Biochemist: The target is LSm5, a eukaryotic Sm-like protein associated with U6 snRNA, and the binder is an antibody Fv.

Target sequence: MTSQLLPLELIDKCIGSRIWVIMKGEREFVGTLSGFDDYVNMVLEDVTEYEDTPQGKKVTHQEQILLNGNNICMLIPGGVGPEGAQ

Starting Fv: VH: QVQLVQSGAEVKKPGSSVKVSCKASGGNFRRATISWVRQAPGQGLEWMGGILLILGSANYAQKFQGRVTITADESTSTAYMELSSLRSEDTAVYYCARRPLKTIDGDDSSSVISEIWGQGTTVTVSS VL: QSALTQPASVSASPGQSITISCTGTSSDVGDLRFVSWYQQHPGKAPKLLIFDVSNRPSGVSHRFSGSKSGNTASLTISGLQAEDEADYYCSSLDSNKNRVFGTGTKVTVL

Computed backbone of the complex, before any changes:
């Protein structure tokens, strides 16, 4: 298998689907992937954001966000987020 | 400091098309959504569609699907809305509106939502 | 025309408070997600007052507040002033991510 088929082609198949994105700094996002560029900067829609704070877990909702690809640690296609994870 | 300037008023005959422009000055053109909203005389606001500029993807209200085309030209920082098969009921003021994307960059994020509207373009459809 | 229903008009005297309701009338808009409120004076473009149900953009008076309960969102204008006389619209996303505007409410200051 060639390495040219893995990262961007797999992410491209996720367009229009729910995706769980784990960012540096332990911020996590679950949303519908609307698209991405060559740097894996990603536009998510209908987003739930999870942030761990000293006062506990903070959950907010965002209509649409742009994630900087430089700060992505993990992408989980079809992921339901930390509340539903096994 | 972002401003939106729309093209001038138009008078059109039924069955023709109109293309309204919306030029943005200031700010980062691509990191925003442009929406198109119309308002017939004495009536309420009606969303027609929008374009996510960084991806070039457009969404349309079901009522206008097949008659409206929303595009953008990054080189001129201009968005366009074209409405075809015009009818007298399409007589309205047409607005563009820009909302910047909230951007997440490490621990930093852009903060305050703002929304800037163009001055409106009056389109009159009459025989 | 719209699946978001508002009262056609509301009036009150200066200094009073009013509340404008915005009710989802179909399953497509029933959740009232990401509700925004707009103010429009005659002959002018709309101005964003409230986004995401209850958040005020910079420069919007604290006399404007938003809330949601069930399938109804509300805009409250406290300390009503003459310049508040305008049309007000709610907006939400439907299940297909299309925007929907409410039917609009004319506020009259007596």
């Amino acid at each position: 298998m060639t390495s040219q088929l893995l990262p961007l082609e797999l992410i491209d198949k996720c367009i229009g689907s729910r995706i769980w994105v784990i960012m540096k700094g332990e911020r996590e996002f679950v949303g519908t992937l609307s698209g991405f560029d060559d740097y894996v900067n990603m536009v998510l829609e209908d987003v739930t954001e999870y942030e761990d704070t000293p006062q506990g877990k903070k959950v907010t909702h965002q209509e649409q966000i742009l994630l900087n690809g430089n700060n992505i640690c993990m992408l989980i296609p079809g992921g339901v987020g930390p509340e539903g994870a096994q | 400091q972002v401003q939106l300037v729309q093209s001038g008023a138009e008078v059109k005959k039924p069955g023709s098309s109109v293309k309204v422009s919306c030029k943005a000055s200031g700010g980062n053109f691509r990191r925003a959504t442009i929406s198109w909203v119309r308002q017939a005389p004495g009536q309420g606001l009606e969303w027609m569609g929008g374009i996510l500029l960084i991806l070039g993807s457009a969404n349309y209200a079901q009522k206008f699907q097949g008659r409206v085309t929303i595009t953008a030209d990054e080189s001129t920082s201009t968005a366009y809305m074209e409405l075809s098969s015009l009818r007298s009921e399409d007589t309205a003021v047409y607005y563009c509106a820009r909302r910047p994307l909230k951007t997440i960059d490490g621990d930093d994020s852009s903060s305050v939502i703002s929304e800037i509207w163009g001055q409106g373009t009056t389109v009159t459809v009459s025989s | 025309q719209s699946a978001l229903t508002q009262p056609a008009s509301v009036s009150a005297s200066p200094g009073q408070s009013i509340t404008i309701s915005c009710t989802g009338t179909s399953s497509d808009v029933g959740d009232l997600r990401f509700v925004s409120w707009y103010q429009q004076h005659p002959g002018k473009a709309p101005k964003l007052l409230i986004f995401d149900v209850s958040n005020r953009p910079s420069g919007v008076s604290h006399r404007f507040s938003g809330s949601k309960s069930g399938n109804t969102a509300s805009l409250t204008i406290s300390g009503l002033q003459a310049e508040d006389e305008a049309d007000y619209y709610c907006s939400s996303l439907d299940s297909n991510k299309n925007r929907v505007f409410g039917t609009g409410t004319k506020v009259t200051v007596l």

Where is the site?

Structural biologist: It lies mainly on strands, with hydrophobic F29, V43 and I65 to L67 beside acidic D37, E45, D46 and E63. All structures and outcomes here are computed predictions, untested by experiment. HC and LC mark the binder's heavy and light chains, and unmarked residues are the target's. Numbering is sequential along each chain. Every mutant is built from and compared with the reference, the best design so far, and its mutations carry forward only if it becomes the reference.

Biochemist: What happens with HC R31->Y, HC D105->I, LC R33->H and LC K97->R?

Structural biologist: The modelled interaction gets much weaker. In the reference, HC R31 rests on L66, HC D105 hydrogen-bonds to N68 and N71, and LC R33 and LC K97 form salt bridges with D46 and E45, respectively. Disrupting those polar pairs may be costly, but the mutant cannot be placed reliably, so its contacts are unknown.

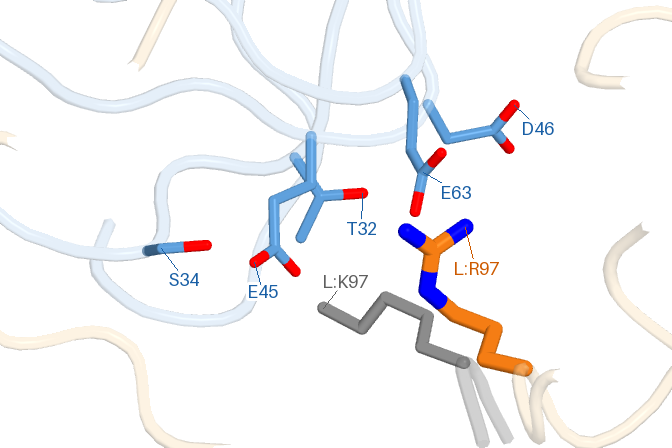
LC K97->R near E45, D46 and E63, with the old side chain gray, the new one orange and target residues blue. Throughout, dashed lines are the polar contacts of just the one model drawn; only those that persist from model to model count as bonds in the text.

Biochemist: And HC R31->D, HC L52->N and HC K102->L?

Structural biologist: These are predicted to impair binding. HC L102 keeps the lysine's packing and backbone hydrogen bond, but HC D31 only grazes L66, and HC N52 largely lets go of V43. Short polar side chains probably cover these hydrophobic residues poorly.

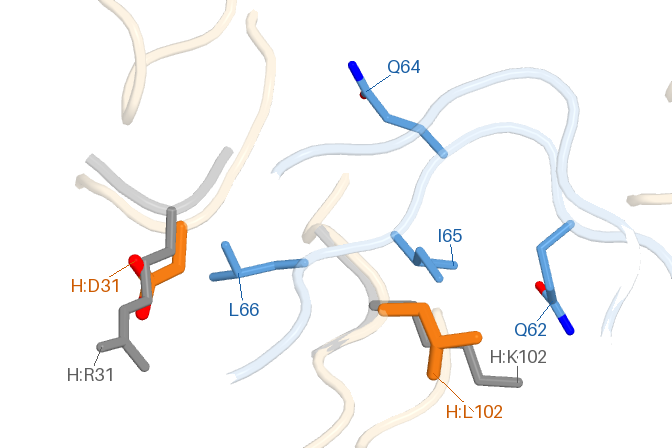
HC K102->L and HC R31->D beside Q62, I65 and L66.

Biochemist: What about HC R31->N, HC S57->T, HC D108->T and LC F34->Y?

Structural biologist: Predicted binding is about the same, so the reference stays. LC Y34 trades packing on H61 for hydrogen bonds to D46 and the Q62 backbone, while HC N31 loses most of the L66 contact. Both threonines remain peripheral. Gains and losses may cancel.

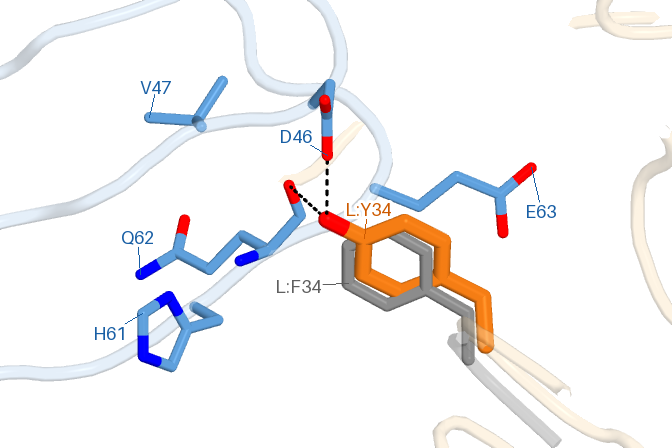
LC F34->Y among D46, H61, Q62 and E63.

Biochemist: What comes of HC R31->T, HC T103->N, HC I104->M and LC K97->S?

Structural biologist: A far weaker modelled interaction, with no dependable placement. In the reference, HC I104 in CDR-H3 nestles against R27, F29, I65 and L67 while its backbone pairs with L66 and N68. Flexible methionine may fit there less well, and serine cannot replace the salt bridge from LC K97 to E45, but neither effect is isolated.

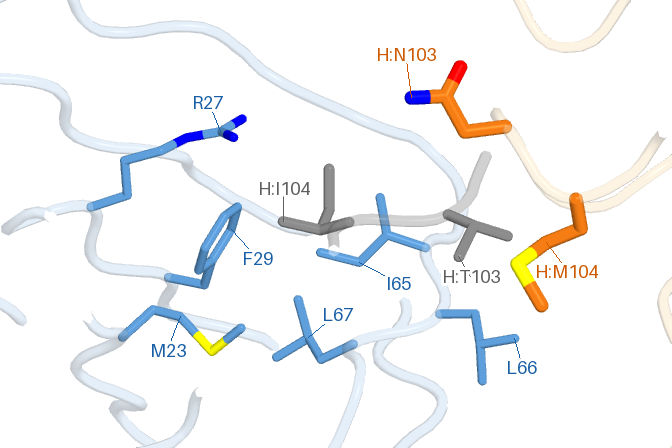
HC I104->M and HC T103->N, overlaid on the reference pose near F29, I65, L66 and L67.

Biochemist: How do HC L55->N, LC F34->W and LC L93->R fare?

Structural biologist: The modelled interaction gets stronger, and this mutant becomes the reference. Where LC L93 merely lies against E63, arginine forms salt bridges with E45 and E63, plausibly a better match for this acidic patch. LC W34 retains the packing on H61, Q62 and E63. HC N55 gives up the leucine's close fit on S34, G35 and V43, while HC I54 shifts from L66 to D37 and N41, and HC R30 pairs with D37. No one mutation can take the credit.

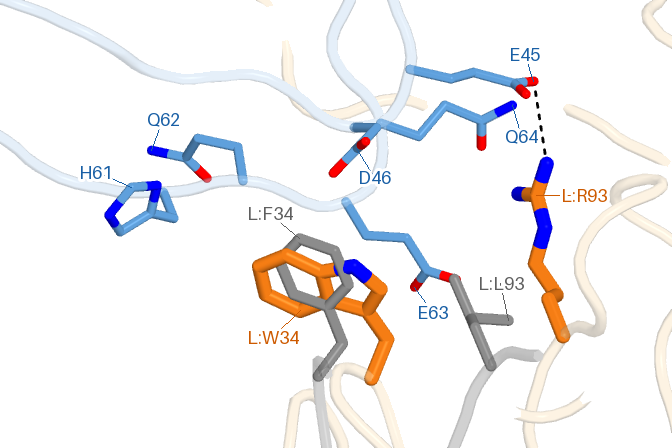
LC F34->W and LC L93->R with E45, H61, Q62 and E63.

Biochemist: What do HC K102->I, HC G106->V and LC W34->F do?

Structural biologist: They are predicted to impair binding. HC I102 keeps the backbone bond to L66 but loses the lysine's contacts with Q62 and I65, and the smaller LC F34 leaves H61. HC V106 exchanges a backbone bond to R27 for packing on K24 and N71, apparently too little to compensate.

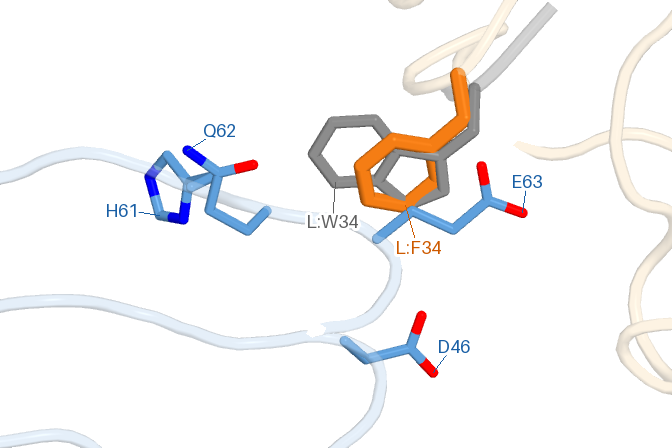
LC W34->F beside H61, Q62 and E63.

Biochemist: And HC G106->N, HC D107->S and LC D52->N?

Structural biologist: The modelled interaction is essentially unchanged. Neutralizing LC D52 removes a negative charge near E63, which should help. However, HC N106 lacks the glycine's bond to R27, HC S107 makes no lasting contact, and HC I104 loses its backbone bond to N68, perhaps offsetting that relief.

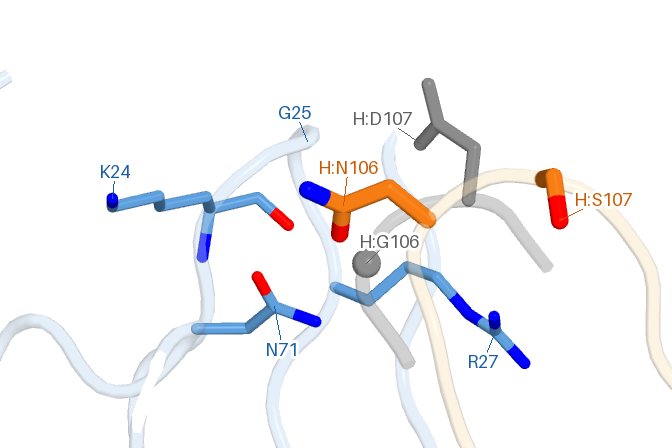
HC G106->N and HC D107->S near G25, R27 and N71.

Biochemist: How about HC K102->R, HC S109->D and LC W34->F?

Structural biologist: Here the modelled interaction weakens. HC D109 gains a salt bridge with R27, but HC R102 loses Q62, HC I104 leaves I65, and HC D105 no longer bonds to N71. LC F34 keeps the tryptophan's partners this time, so a disturbed CDR-H3 may contribute, though the smaller ring could still matter.

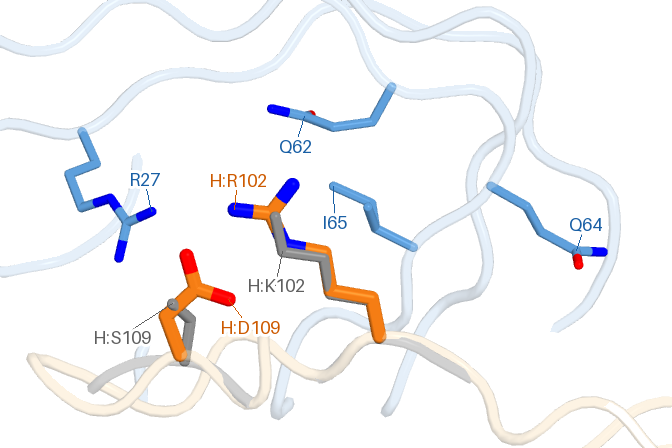
HC K102->R and HC S109->D with R27, Q62 and I65.

Biochemist: What follows from HC A32->G, HC T103->V and HC S110->T?

Structural biologist: They are predicted to improve binding, giving a new reference. HC T103 only brushes L66, whereas valine, with a methyl in place of the hydroxyl, packs against it. That hydrophobic match is the likeliest explanation, since neither other position holds a contact before or after, although both could influence loop shape.

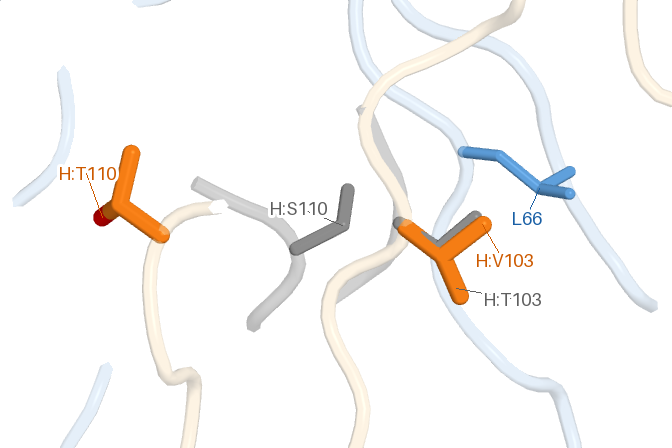
HC T103->V and HC S110->T, shown with L66.

Biochemist: And HC N55->Y, HC R99->Y and HC G106->E?

Structural biologist: The modelled interaction becomes far weaker. HC Y99 forfeits the salt bridge to E63, and HC E106 finds no partner. HC Y55 spreads over G35, F36, D37 and V43, but HC I54 moves back to L66 and HC R30 loses D37. The bulky ring seems to displace its neighbours, on top of the lost charge pair.

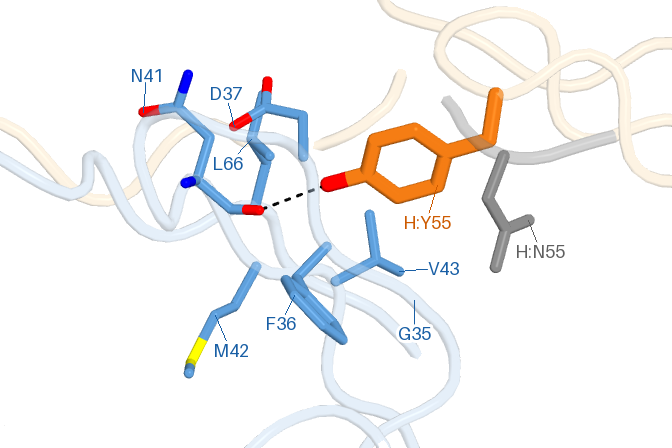
HC N55->Y among G35, F36, D37, N41 and V43.

Biochemist: What about HC R31->F, HC L52->R, HC L101->M and LC R93->S?

Structural biologist: This set is predicted to impair binding. HC F31 covers more surface, HC R52 swaps S34 and V43 for a salt bridge with E45, and HC M101 shifts from V43 to I65. Meanwhile, LC S93 reduces the E63 salt bridge to a hydrogen bond, and HC R30 and HC I54 leave D37. Those losses may outweigh the additions.

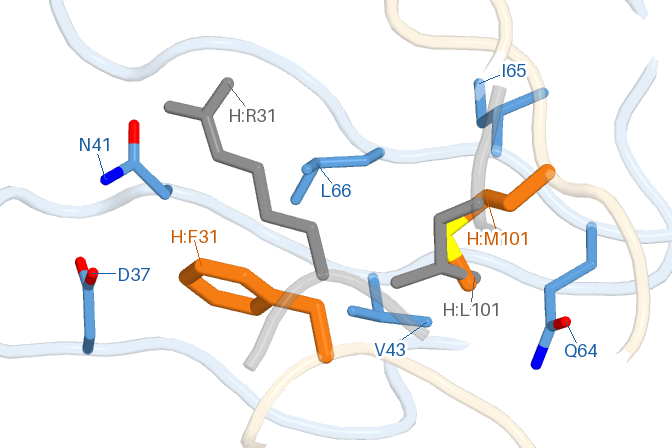
HC L101->M and HC R31->F near D37, V43, I65 and L66.

Biochemist: How do HC R31->L, HC L52->I and HC L101->K turn out?

Structural biologist: The modelled interaction weakens sharply. HC L31 still reaches L66 and HC I52 still reaches V43, so suspicion falls on HC K101. It replaces the leucine's packing on V43, Q64 and L66 with a hydrogen bond to Q64, bringing a charge to a largely hydrophobic spot. Neighbouring HC K102 also loosens.

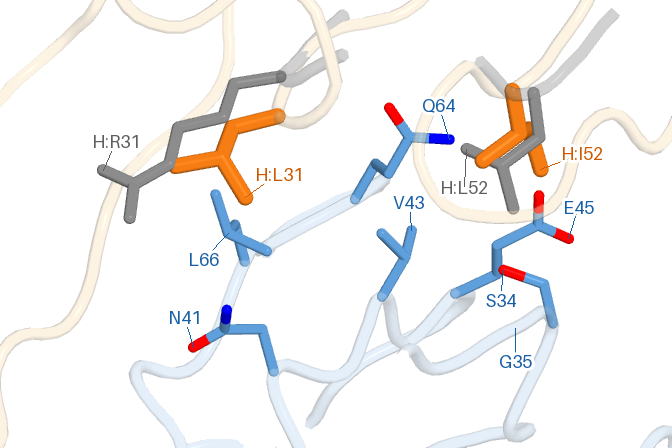
HC L52->I and HC R31->L beside S34, V43 and L66.

Biochemist: What happens with HC I104->V, HC D105->Y and LC R93->Y?

Structural biologist: Binding is predicted to be impaired. The shorter HC V104 keeps its backbone bonds but misses I65, HC Y105 loses the hydrogen bonds to N68 and N71, and LC Y93 contacts E63 without a complementary charge. Any of these could contribute.

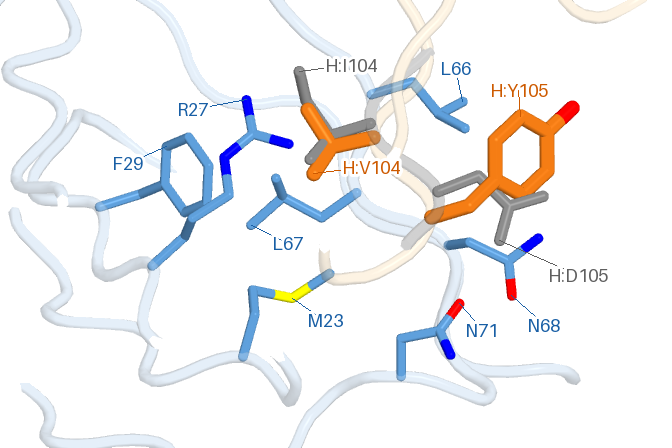
HC I104->V and HC D105->Y with F29, L67, N68 and N71.

Biochemist: And HC L52->W, HC G106->T and LC K97->R?

Structural biologist: The modelled interaction gets weaker. HC W52 extends to E45 and Q64, LC R97 pairs with E45 instead of D46, and HC T106 stays clear of the target. But HC I54 loses V43, HC K102 loses I65, and HC I104 loses its backbone bond to N68, suggesting that the larger residues unsettle the surrounding fit.

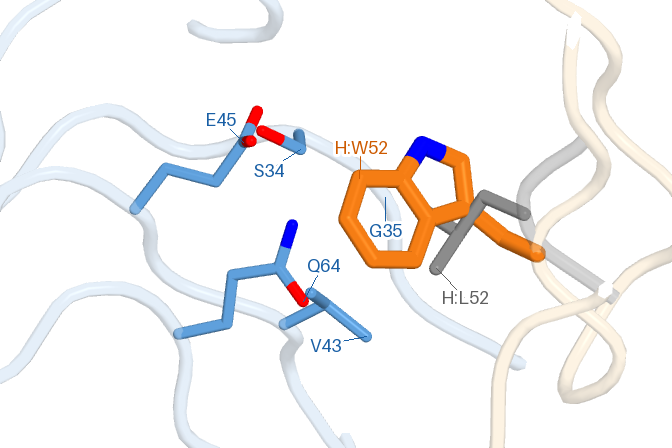
HC L52->W against S34, V43, E45 and Q64.

Biochemist: What do HC V103->T, LC R33->K and LC W34->F give?

Structural biologist: Weaker predicted binding. LC K33 gains a salt bridge with D46, but LC F34 lacks the tryptophan's hydrogen bond to D46 and its packing on H61. HC T103 still lies on L66, though with a more polar surface. Both reversions are plausible causes.

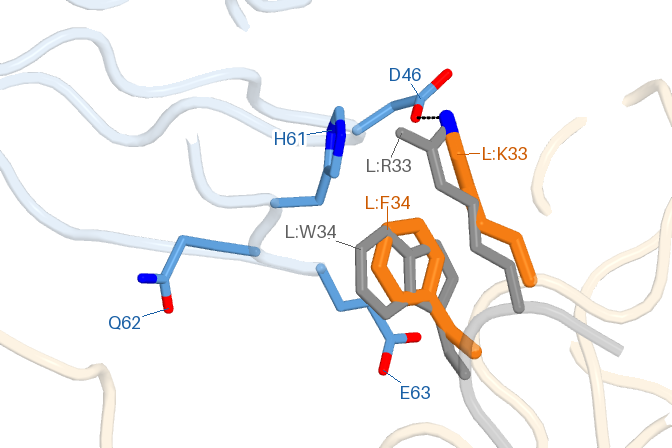
LC W34->F and LC R33->K near D46, H61 and E63.

Biochemist: How about HC R30->K, HC L101->I and HC D108->N?

Structural biologist: Predicted binding hardly moves, and the reference stays. HC I101 keeps the leucine's partners and takes over I65 from HC K102, so another branched hydrophobic residue seems acceptable. HC K30 loses the D37 salt bridge, and HC N108 skims R27 just as the aspartate does.

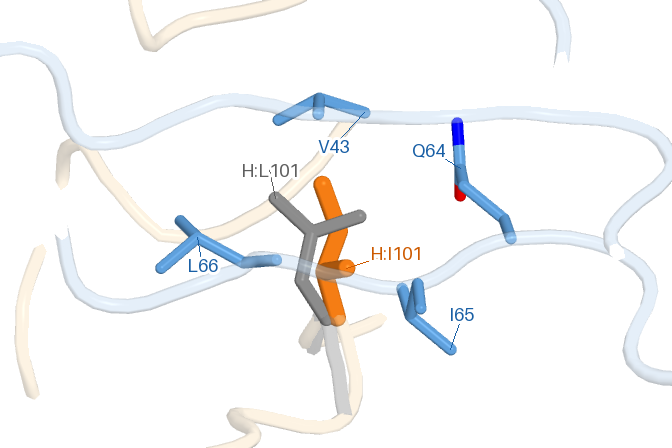
HC L101->I among V43, Q64, I65 and L66.

Biochemist: And HC R30->Y, HC T33->S, HC D108->G and HC V112->I?

Structural biologist: These are predicted to improve binding, and the mutant becomes the reference. HC S33 turns a marginal contact with Q64 into a hydrogen bond. HC Y30 leaves D37, but HC R31 takes over the salt bridge, and HC I54 adds M42. HC G108 remains peripheral and HC I112 out of contact, so they may act through loop shape. Hydrogen bonds to Q62 and N68 are also lost, and the contacts only partly explain the gain.

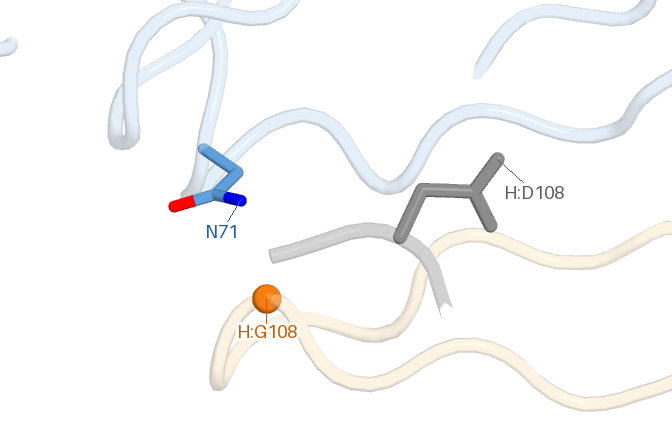
HC D108->G near N71, with the previous binder overlaid on the new pose.

Biochemist: Which design is best overall?

Structural biologist: That last mutant, whose modelled interaction is far stronger than the starting Fv's, with a confidently predicted interface. It carries HC R30->Y, HC A32->G, HC T33->S, HC L55->N, HC T103->V, HC D108->G, HC S110->T, HC V112->I, LC F34->W and LC L93->R.

Final Fv: VH: QVQLVQSGAEVKKPGSSVKVSCKASGGNFYRGSISWVRQAPGQGLEWMGGILLINGSANYAQKFQGRVTITADESTSTAYMELSSLRSEDTAVYYCARRPLKVIDGDGSTSIISEIWGQGTTVTVSS VL: QSALTQPASVSASPGQSITISCTGTSSDVGDLRWVSWYQQHPGKAPKLLIFDVSNRPSGVSHRFSGSKSGNTASLTISGLQAEDEADYYCSSRDSNKNRVFGTGTKVTVL

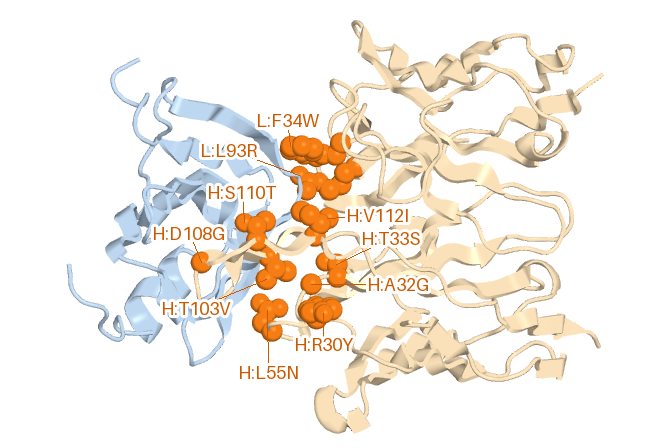
The final complex, with the target pale blue, the binder pale orange and side chains that differ from the start as orange spheres.

Biochemist: So what does this target want from a binder?

Structural biologist: The mutations come in groups, so individual preferences are inferences. The predictions favor a CDR-H3 whose backbone pairs with L66 and N68, with branched hydrophobic residues at HC 101, HC 103 and HC 104 covering I65 to L67 and F29, and lysine at HC 102. HC L52 and HC I54 supply aliphatic packing around V43, while the small HC S33 bonds to Q64.

They also favor positive charge facing the acids: HC R99 and LC R93 at E63, LC R33 and LC K97 at D46 and E45, and a CDR-H1 arginine at D37. Tryptophan at LC 34 suits H61 to E63 and can bond to D46. The predictions argue against charging HC 101, removing the arginines at E63, replacing HC I104, or adding bulk at HC 52 and HC 55, where new contacts tend to come at the neighbours' expense.